A glutamine on one of the target's helices sits at the centre of this binding site, with glutamates and nonpolar side chains around it. The target is a STAS/SEC14 domain-containing protein from a candidate division Zixibacteria bacterium, possibly just one domain of it, and the binder is a nanobody.

Target sequence: MSGWHLEYSIDVDPEIRVVYEKIFGVWRISTAESFVKDYEVEVASLIKKPWARLCDLTNWKTAYPEVVDIIGQHLVWCKEHNMVWSVNVINNPVTYGQLQRMFDKGGTRKISKTFRTRSEADQFLREKGFAKKSSTTPWG

Starting nanobody: EVQLVESGGGLVQAGGSLGLSCSASGLTIRLFRMGWYRQAPGKQREFVARIWLFTSEEYADTVKGRFTISRDNAKNTVYLQMNSLKPEDTAVYYCSSRLSADDTYWGQGTLVTVSS

A model of the two together, with the target as the first chain:
Amino acid sequence: MSGWHLEYSIDVDPEIRVVYEKIFGVWRISTAESFVKDYEVEVASLIKKPWARLCDLTNWKTAYPEVVDIIGQHLVWCKEHNMVWSVNVINNPVTYGQLQRMFDKGGTRKISKTFRTRSEADQFLREKGFAKKSSTTPWG
Amino acid sequence: EVQLVESGGGLVQAGGSLGLSCSASGLTIRLFRMGWYRQAPGKQREFVARIWLFTSEEYADTVKGRFTISRDNAKNTVYLQMNSLKPEDTAVYYCSSRLSADDTYWGQGTLVTVSS
Repeated sequence: MSGWHLEYSIDVDPEIRVVYEKIFGVWRISTAESFVKDYEVEVASLIKKPWARLCDLTNWKTAYPEVVDIIGQHLVWCKEHNMVWSVNVINNPVTYGQLQRMFDKGGTRKISKTFRTRSEADQFLREKGFAKKSSTTPWG
Repeated sequence: EVQLVESGGGLVQAGGSLGLSCSASGLTIRLFRMGWYRQAPGKQREFVARIWLFTSEEYADTVKGRFTISRDNAKNTVYLQMNSLKPEDTAVYYCSSRLSADDTYWGQGTLVTVSS
């Protein structure tokens, strides 16, 4: 586990083709740089076919203004590399505003969905076809 | 305001090399995708190379292995090193900066002519 960070985690499920992200704390330029570099490595096997992200933002406090530009560029990259849904779990009005600006800069607003709970976000992705095969049921 | 100024264009013999530069002002290139496009007379503008914020570089198939995009963040400058040039590479080369999904800035272009 190289690249350990307290401000985020990135977990890829290659079977259902969802990238699970958890975001914590206050993000600086260095945090965003590390995240984007890790992300592009982690998702390399997915980018030739449709995939989705599910981002848990419930522990995210804020980001420096330059981070909005960096994540906007990252979202442009994701969309250009076959990301078809950007699903977010968020319940803080302050961070919601920053997230909306990121969607705008990334051109992903039409494919971005926000929910207050992880369960709702998971259900949305299942309904869009991002689910485990019928012979197995992921509980939770 | 954002300005992109290309330089380094000129006449070069087939098989030769040429380096292009794009000096940026009004933005910090470290934070934005930068790229090179080209347009030959009577043809559509086509993608040549782009460099994403930190690590990813992408090239058109027609230039892979011959062209290299790079950046120097301290000088706020993007480069395109062109090797093994062919007459088909003759075009006006444009630097671009993608500030957001809806905002792309272009330089005025620099002419590259590759003679037989």

Nothing here is measured in a lab: every structure and every outcome comes from computation. Residues are numbered sequentially along each chain, without an antibody numbering scheme.

That glutamine is the target's Q73. At the start, the binder's CDR1 lies along the target's E33, E66, D69, I70 and Q73 and reaches E80. CDR2 spans from E33 to H81, while CDR3 meets Q73, E80, K105 and G106. Every edit is to the binder, and each mutant is compared with the current lead, initially the starting nanobody.

Is the F54A mutant predicted to be the better binder?

Prediction: Yes, and it becomes the current lead. In CDR2, F54 lies against the target's E33, V36, K37 and I70, whereas alanine makes no steady contact. The binder's W52 trades the target's V76 for V36 and Q73, and its L31 reaches I29, although L53 leaves Q73 and T55 loses its hydrogen bond to E40. Perhaps the bulky ring keeps its neighbours from settling.

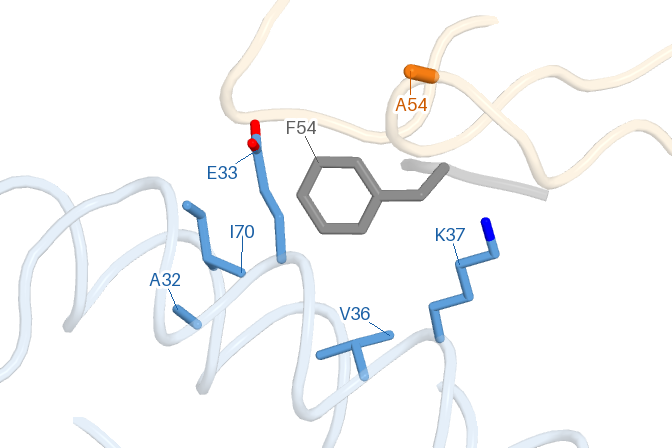
F54A beside the target's E33, V36, K37 and I70, with the old side chain gray, the new one orange and target residues blue. The close-ups each come from a single predicted structure, whose polar contacts are dashed; the discussion ignores those that don't recur across predictions.

Tighter or looser binding after L31F with R98M?

Prediction: Tighter, and both edits are carried forward. In CDR1, F31 covers the same target residues as leucine, I29, E66 and I70, with a broader surface. In CDR3, M98 gives up arginine's salt bridge to E80, keeps the backbone hydrogen bond to Q73 and settles against V76. Both edits plausibly improve nonpolar packing, but neither can take the credit alone.

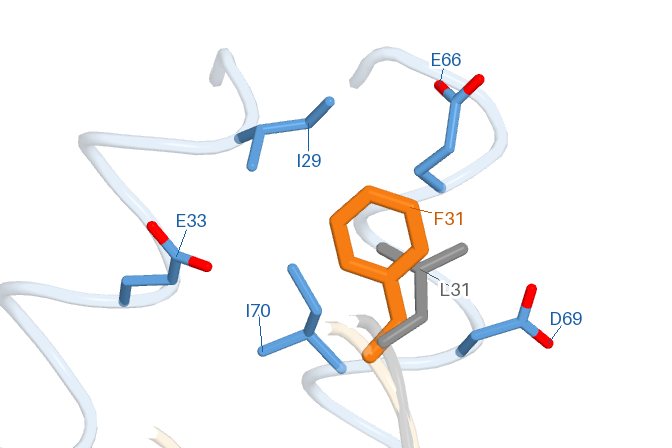
L31F near the target's I29, E66 and I70.

Would dropping the mutant with F31M and F32Q mean missing a better binder?

Prediction: No, binding declines. M31 keeps the target's I29 and I70 but loses E66. Next door, Q32 swaps a ring resting on D69 and Q73 for a hydrogen bond to Q73. New contacts elsewhere, including a salt bridge from the binder's R50 to E80, do not compensate, which suggests that one or both rings matter.

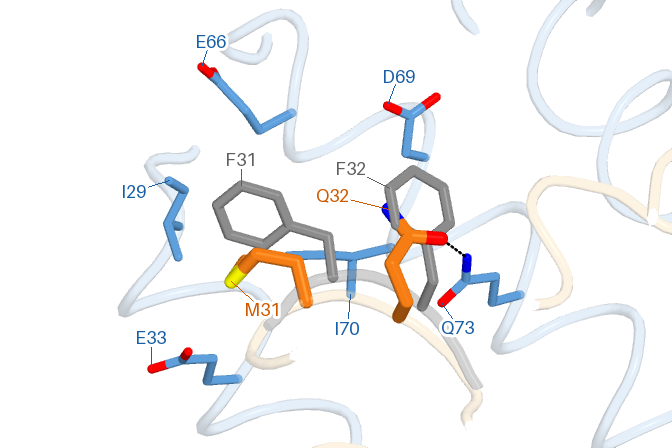
F31M and F32Q with the target's I29, E66, D69, I70 and Q73.

Is the L99Y mutant predicted to bind better?

Prediction: No, it is comparable, and the current lead stays. Leucine and tyrosine at this CDR3 position both merely graze the target's Q73 and K105, so the ring seems to find nothing more to grip.

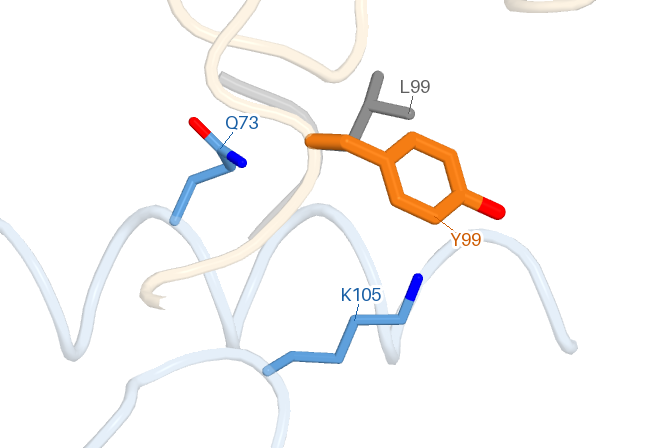
L99Y near the target's Q73 and K105.

Tighter or looser after R33K?

Prediction: Much looser. Like arginine, lysine at this CDR1 position makes a backbone hydrogen bond to the target's Q73 and a salt bridge with E80. The binder's L53 slips off E33, but the contacts hardly explain so large a loss. Arginine's longer reach and flat, hydrogen-bonding tip may matter beyond its charge.

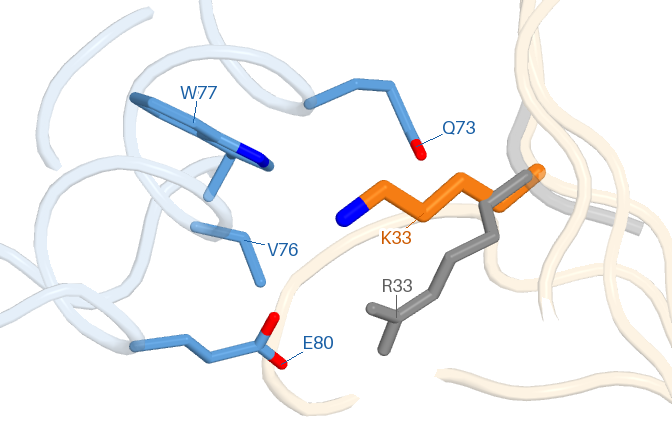
R33K with the target's Q73, V76, W77 and E80.

Would leaving out R33A mean missing a better binder?

Prediction: No, binding declines sharply. Alanine keeps the backbone bond to the target's Q73 but cannot bridge to E80. The nanobody shifts on the target, with W52 leaving Q73 and L53 leaving E33. Arginine therefore seems to help hold the binder in position.

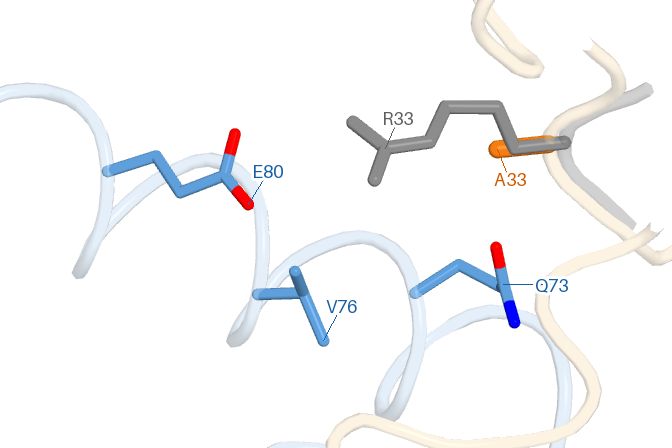
R33A with the target's Q73, V76 and E80.

Is F31N predicted to make the better binder?

Prediction: No, a worse one. Of the target's I29, E66 and I70, asparagine touches only I70, and a new hydrogen bond from the binder's S56 to E40 does not make up for it. A short polar side chain is probably a poor cover for the paired isoleucines.

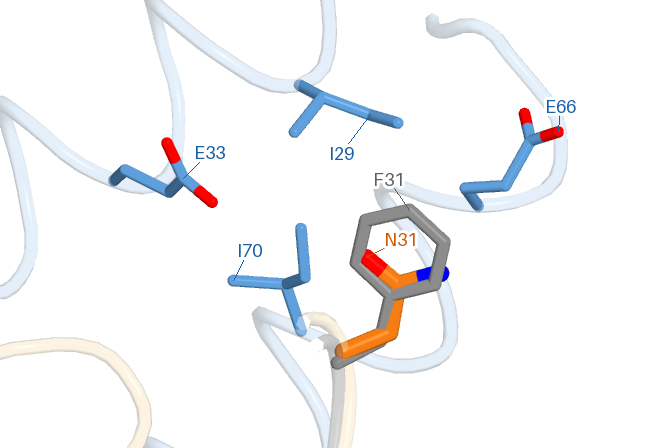
F31N near the target's I29, E66 and I70.

Tighter or looser after F32Y with R33A?

Prediction: Looser. Y32 preserves the ring's contact with the target's D69 and Q73 and adds a hydrogen bond to D69. A33 again loses the salt bridge to E80, which now pairs with the binder's R50. The decline is smaller than with R33A alone, so tyrosine may cushion it, though its effect alongside R33 is untested.

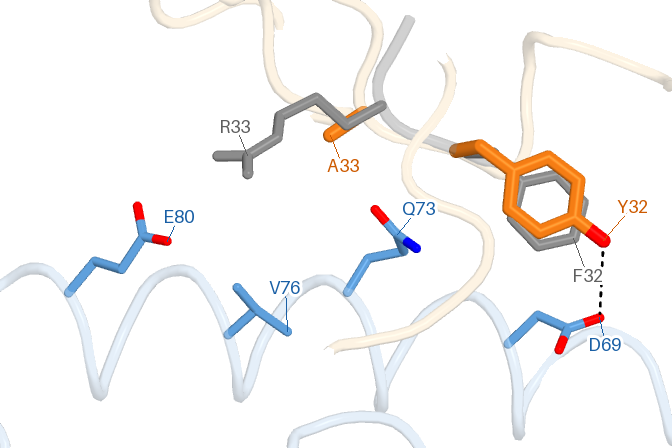
F32Y and R33A with the target's D69, Q73, V76 and E80.

Would skipping the mutant with F31L and R33A mean missing a better binder?

Prediction: No, binding falls steeply. The nanobody moves, taking both residues away from their usual partners. L31 only brushes the target's Y96, G97, Q100, D104 and R109, and A33 rests on P93. R33A is already very damaging alone, so leucine's share of the loss is unclear.

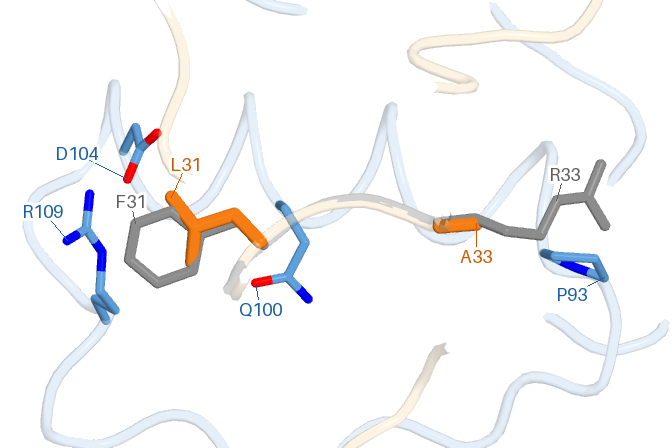
F31L and R33A near the target's P93, Q100, D104 and R109, with the old binder laid onto the new pose.

Is the R33H mutant predicted to be the better binder?

Prediction: No, it is worse. Histidine keeps the backbone bond to the target's Q73, adds a hydrogen bond to that residue's own backbone and leans on Q73 and V76, but it loses the E80 salt bridge. These added contacts may be why it fares less badly than lysine or alanine. Charge alone does not account for the order.

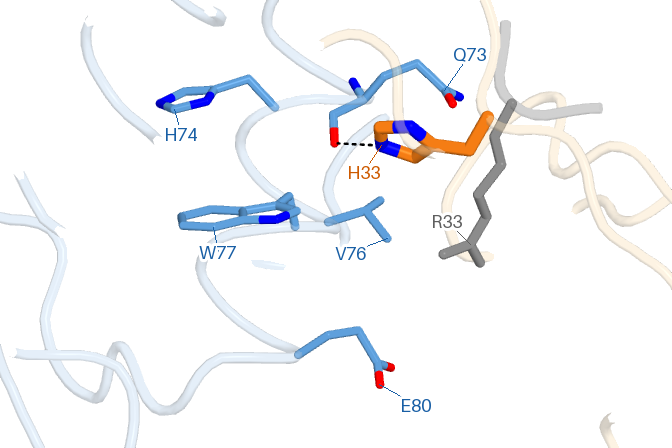
R33H with the target's Q73, V76, W77 and E80.

Tighter or looser after R30H?

Prediction: Looser. The salt bridge from this CDR1 arginine to the target's E33 becomes a hydrogen bond with some packing, and the binder's L53 loses touch with E33. A mostly neutral histidine is probably a weaker partner for the glutamate.

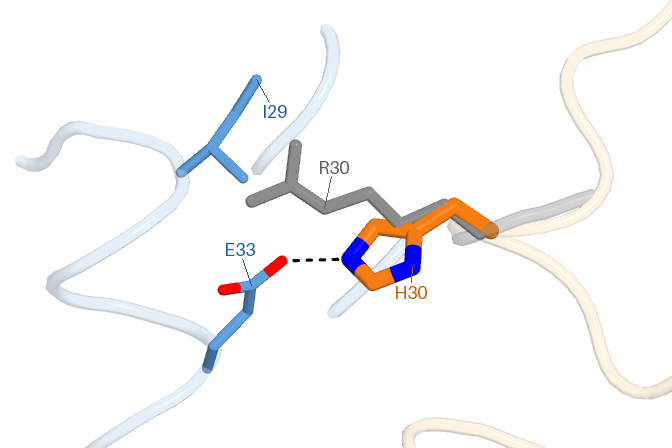
R30H beside the target's I29 and E33.

Would dropping W52L mean missing a better binder?

Prediction: No, it binds about the same, and the current lead stays. In CDR2, tryptophan rests on the target's V36 and Q73, while leucine only skims W77. The binder's L53 moves from E33 to Q73, perhaps filling in. For all its size, the tryptophan appears replaceable.

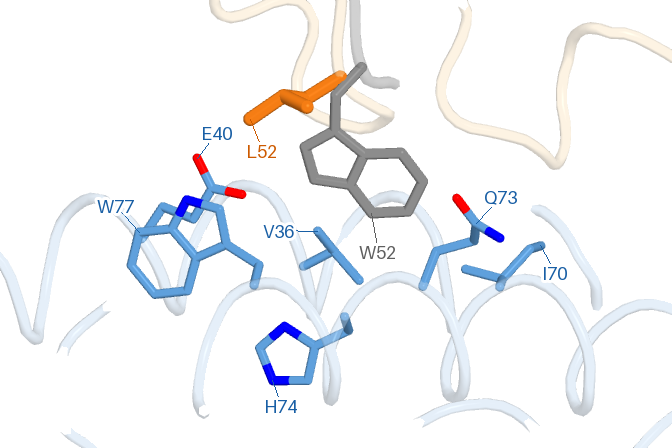
W52L with the target's V36, Q73 and W77.

Is the L53R mutant predicted to bind better?

Prediction: No, worse. Leucine at this CDR2 position touches the target's E33 and V36, while arginine keeps only V36 and forms no salt bridge, despite nearby E33 and E40. The binder's W52 moves from Q73 to V76 and E80. The likely cost is an unpaired charge on a partly nonpolar surface.

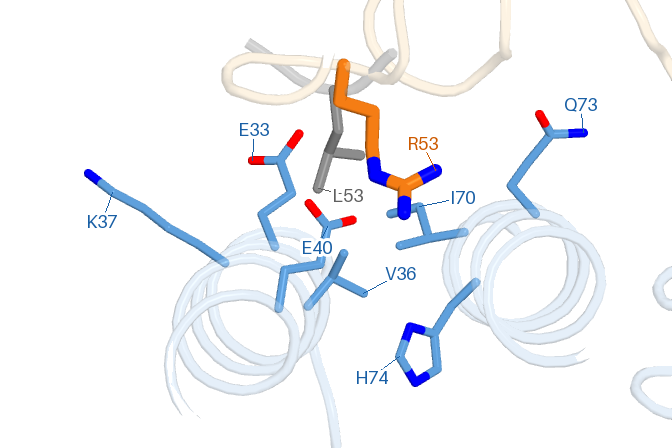
L53R near the target's E33, V36, E40 and I70.

Tighter or looser after L99S?

Prediction: Much looser. Serine, like leucine, makes only glancing contact with the target's Q73 and K105, so the contacts do not explain the loss. Since tyrosine is tolerated, a large side chain here may support the shape of CDR3.

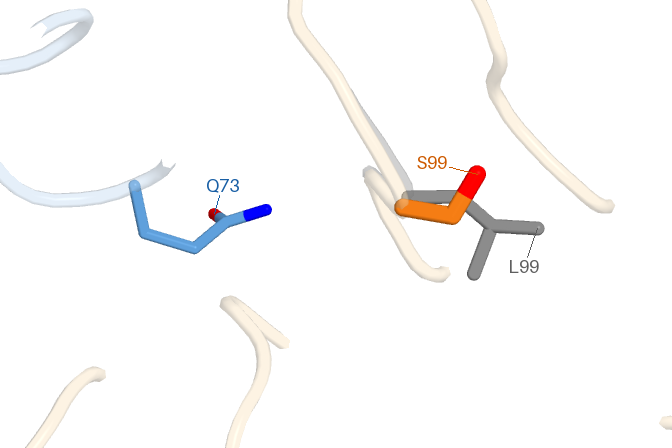
L99S near the target's Q73.

Would leaving out the mutant with F31L and M98E mean missing a better binder?

Prediction: No, binding declines greatly. L31 keeps the target's E66 and I70 but loses I29. E98 retains its backbone bond to Q73, yet gives up V76 and puts a negative charge close to E80. The binder's R33 also loses its backbone bond to Q73. Repulsion is a plausible contributor, but this mutant cannot separate the edits.

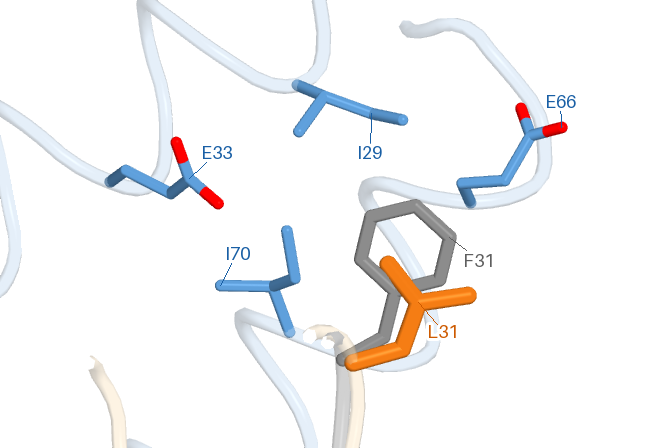
F31L with the target's I29, E66 and I70.

Is the T55G mutant predicted to be the better binder?

Prediction: Yes, and it becomes the current lead. Neither residue at this CDR2 position has a steady target contact. The binder's W52 moves from Q73 to V76 and E80, and L53 from E33 to Q73. Similar shifts occur in losing mutants, so they do not explain the gain. Glycine may let the loop turn with less strain.

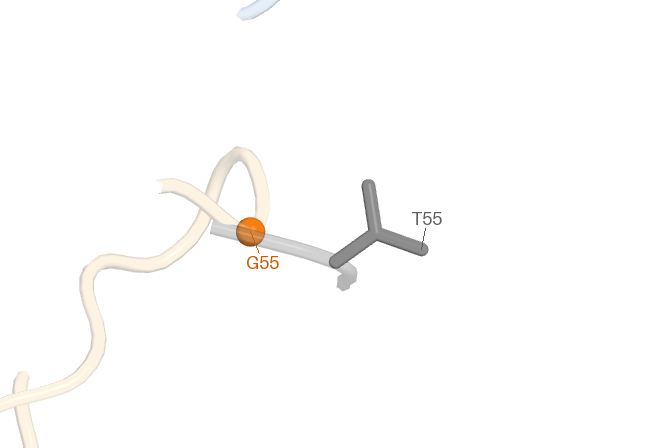
T55G, with no target residue close enough to be drawn.

Tighter or looser after R50Y with A54H?

Prediction: Neither, really, so neither edit is kept. In CDR2, R50 only grazes the target's E80, and Y50 has no steady contact. A54, which in the current lead rests on K37, gives way to a histidine that lies against V36 and E40 and hydrogen-bonds to E40. The edits may both be neutral, or they may offset each other.

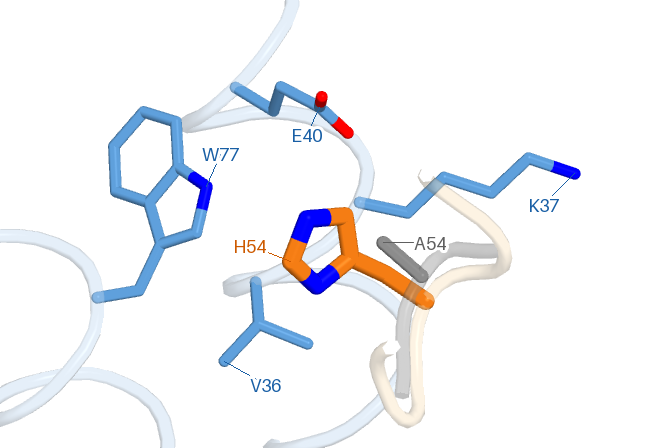
A54H with the target's V36, K37 and E40.

The best design overall carries L31F, F54A, T55G and R98M. It is predicted to bind far better than the starting nanobody, and its interface is modelled with confidence.

Final nanobody: EVQLVESGGGLVQAGGSLGLSCSASGLTIRFFRMGWYRQAPGKQREFVARIWLAGSEEYADTVKGRFTISRDNAKNTVYLQMNSLKPEDTAVYYCSSMLSADDTYWGQGTLVTVSS

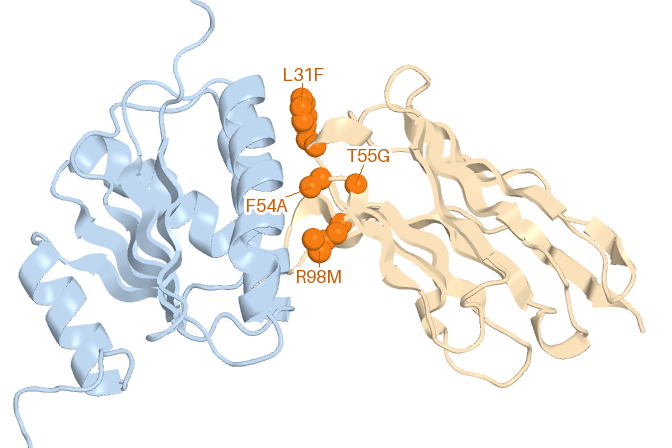
The whole final complex, with the target pale blue, the binder pale orange and side chains that differ from the start shown as orange spheres.

What does this target want from a binder? The predictions favor backbone hydrogen bonds to the target's Q73 from binder positions 33 and 98, with arginines at 30 and 33 pairing with the target's E33 and E80. They favor phenylalanine at 31 over the target's I29, E66 and I70, and are consistent with a ring at 32 against D69 and Q73 and methionine at 98 against V76, though those positions change only alongside other edits. In CDR2 they favor leucine at 53, alanine over phenylalanine at 54 and glycine at 55, while 52 accepts tryptophan or leucine. Position 99 seems to need bulk, despite its slight contact with the target.

The predictions argue against replacing R33, even with lysine, against histidine at 30 or arginine at 53, against small polar residues at 31 or 99, and probably against a negative charge at 98 beside the target's E80.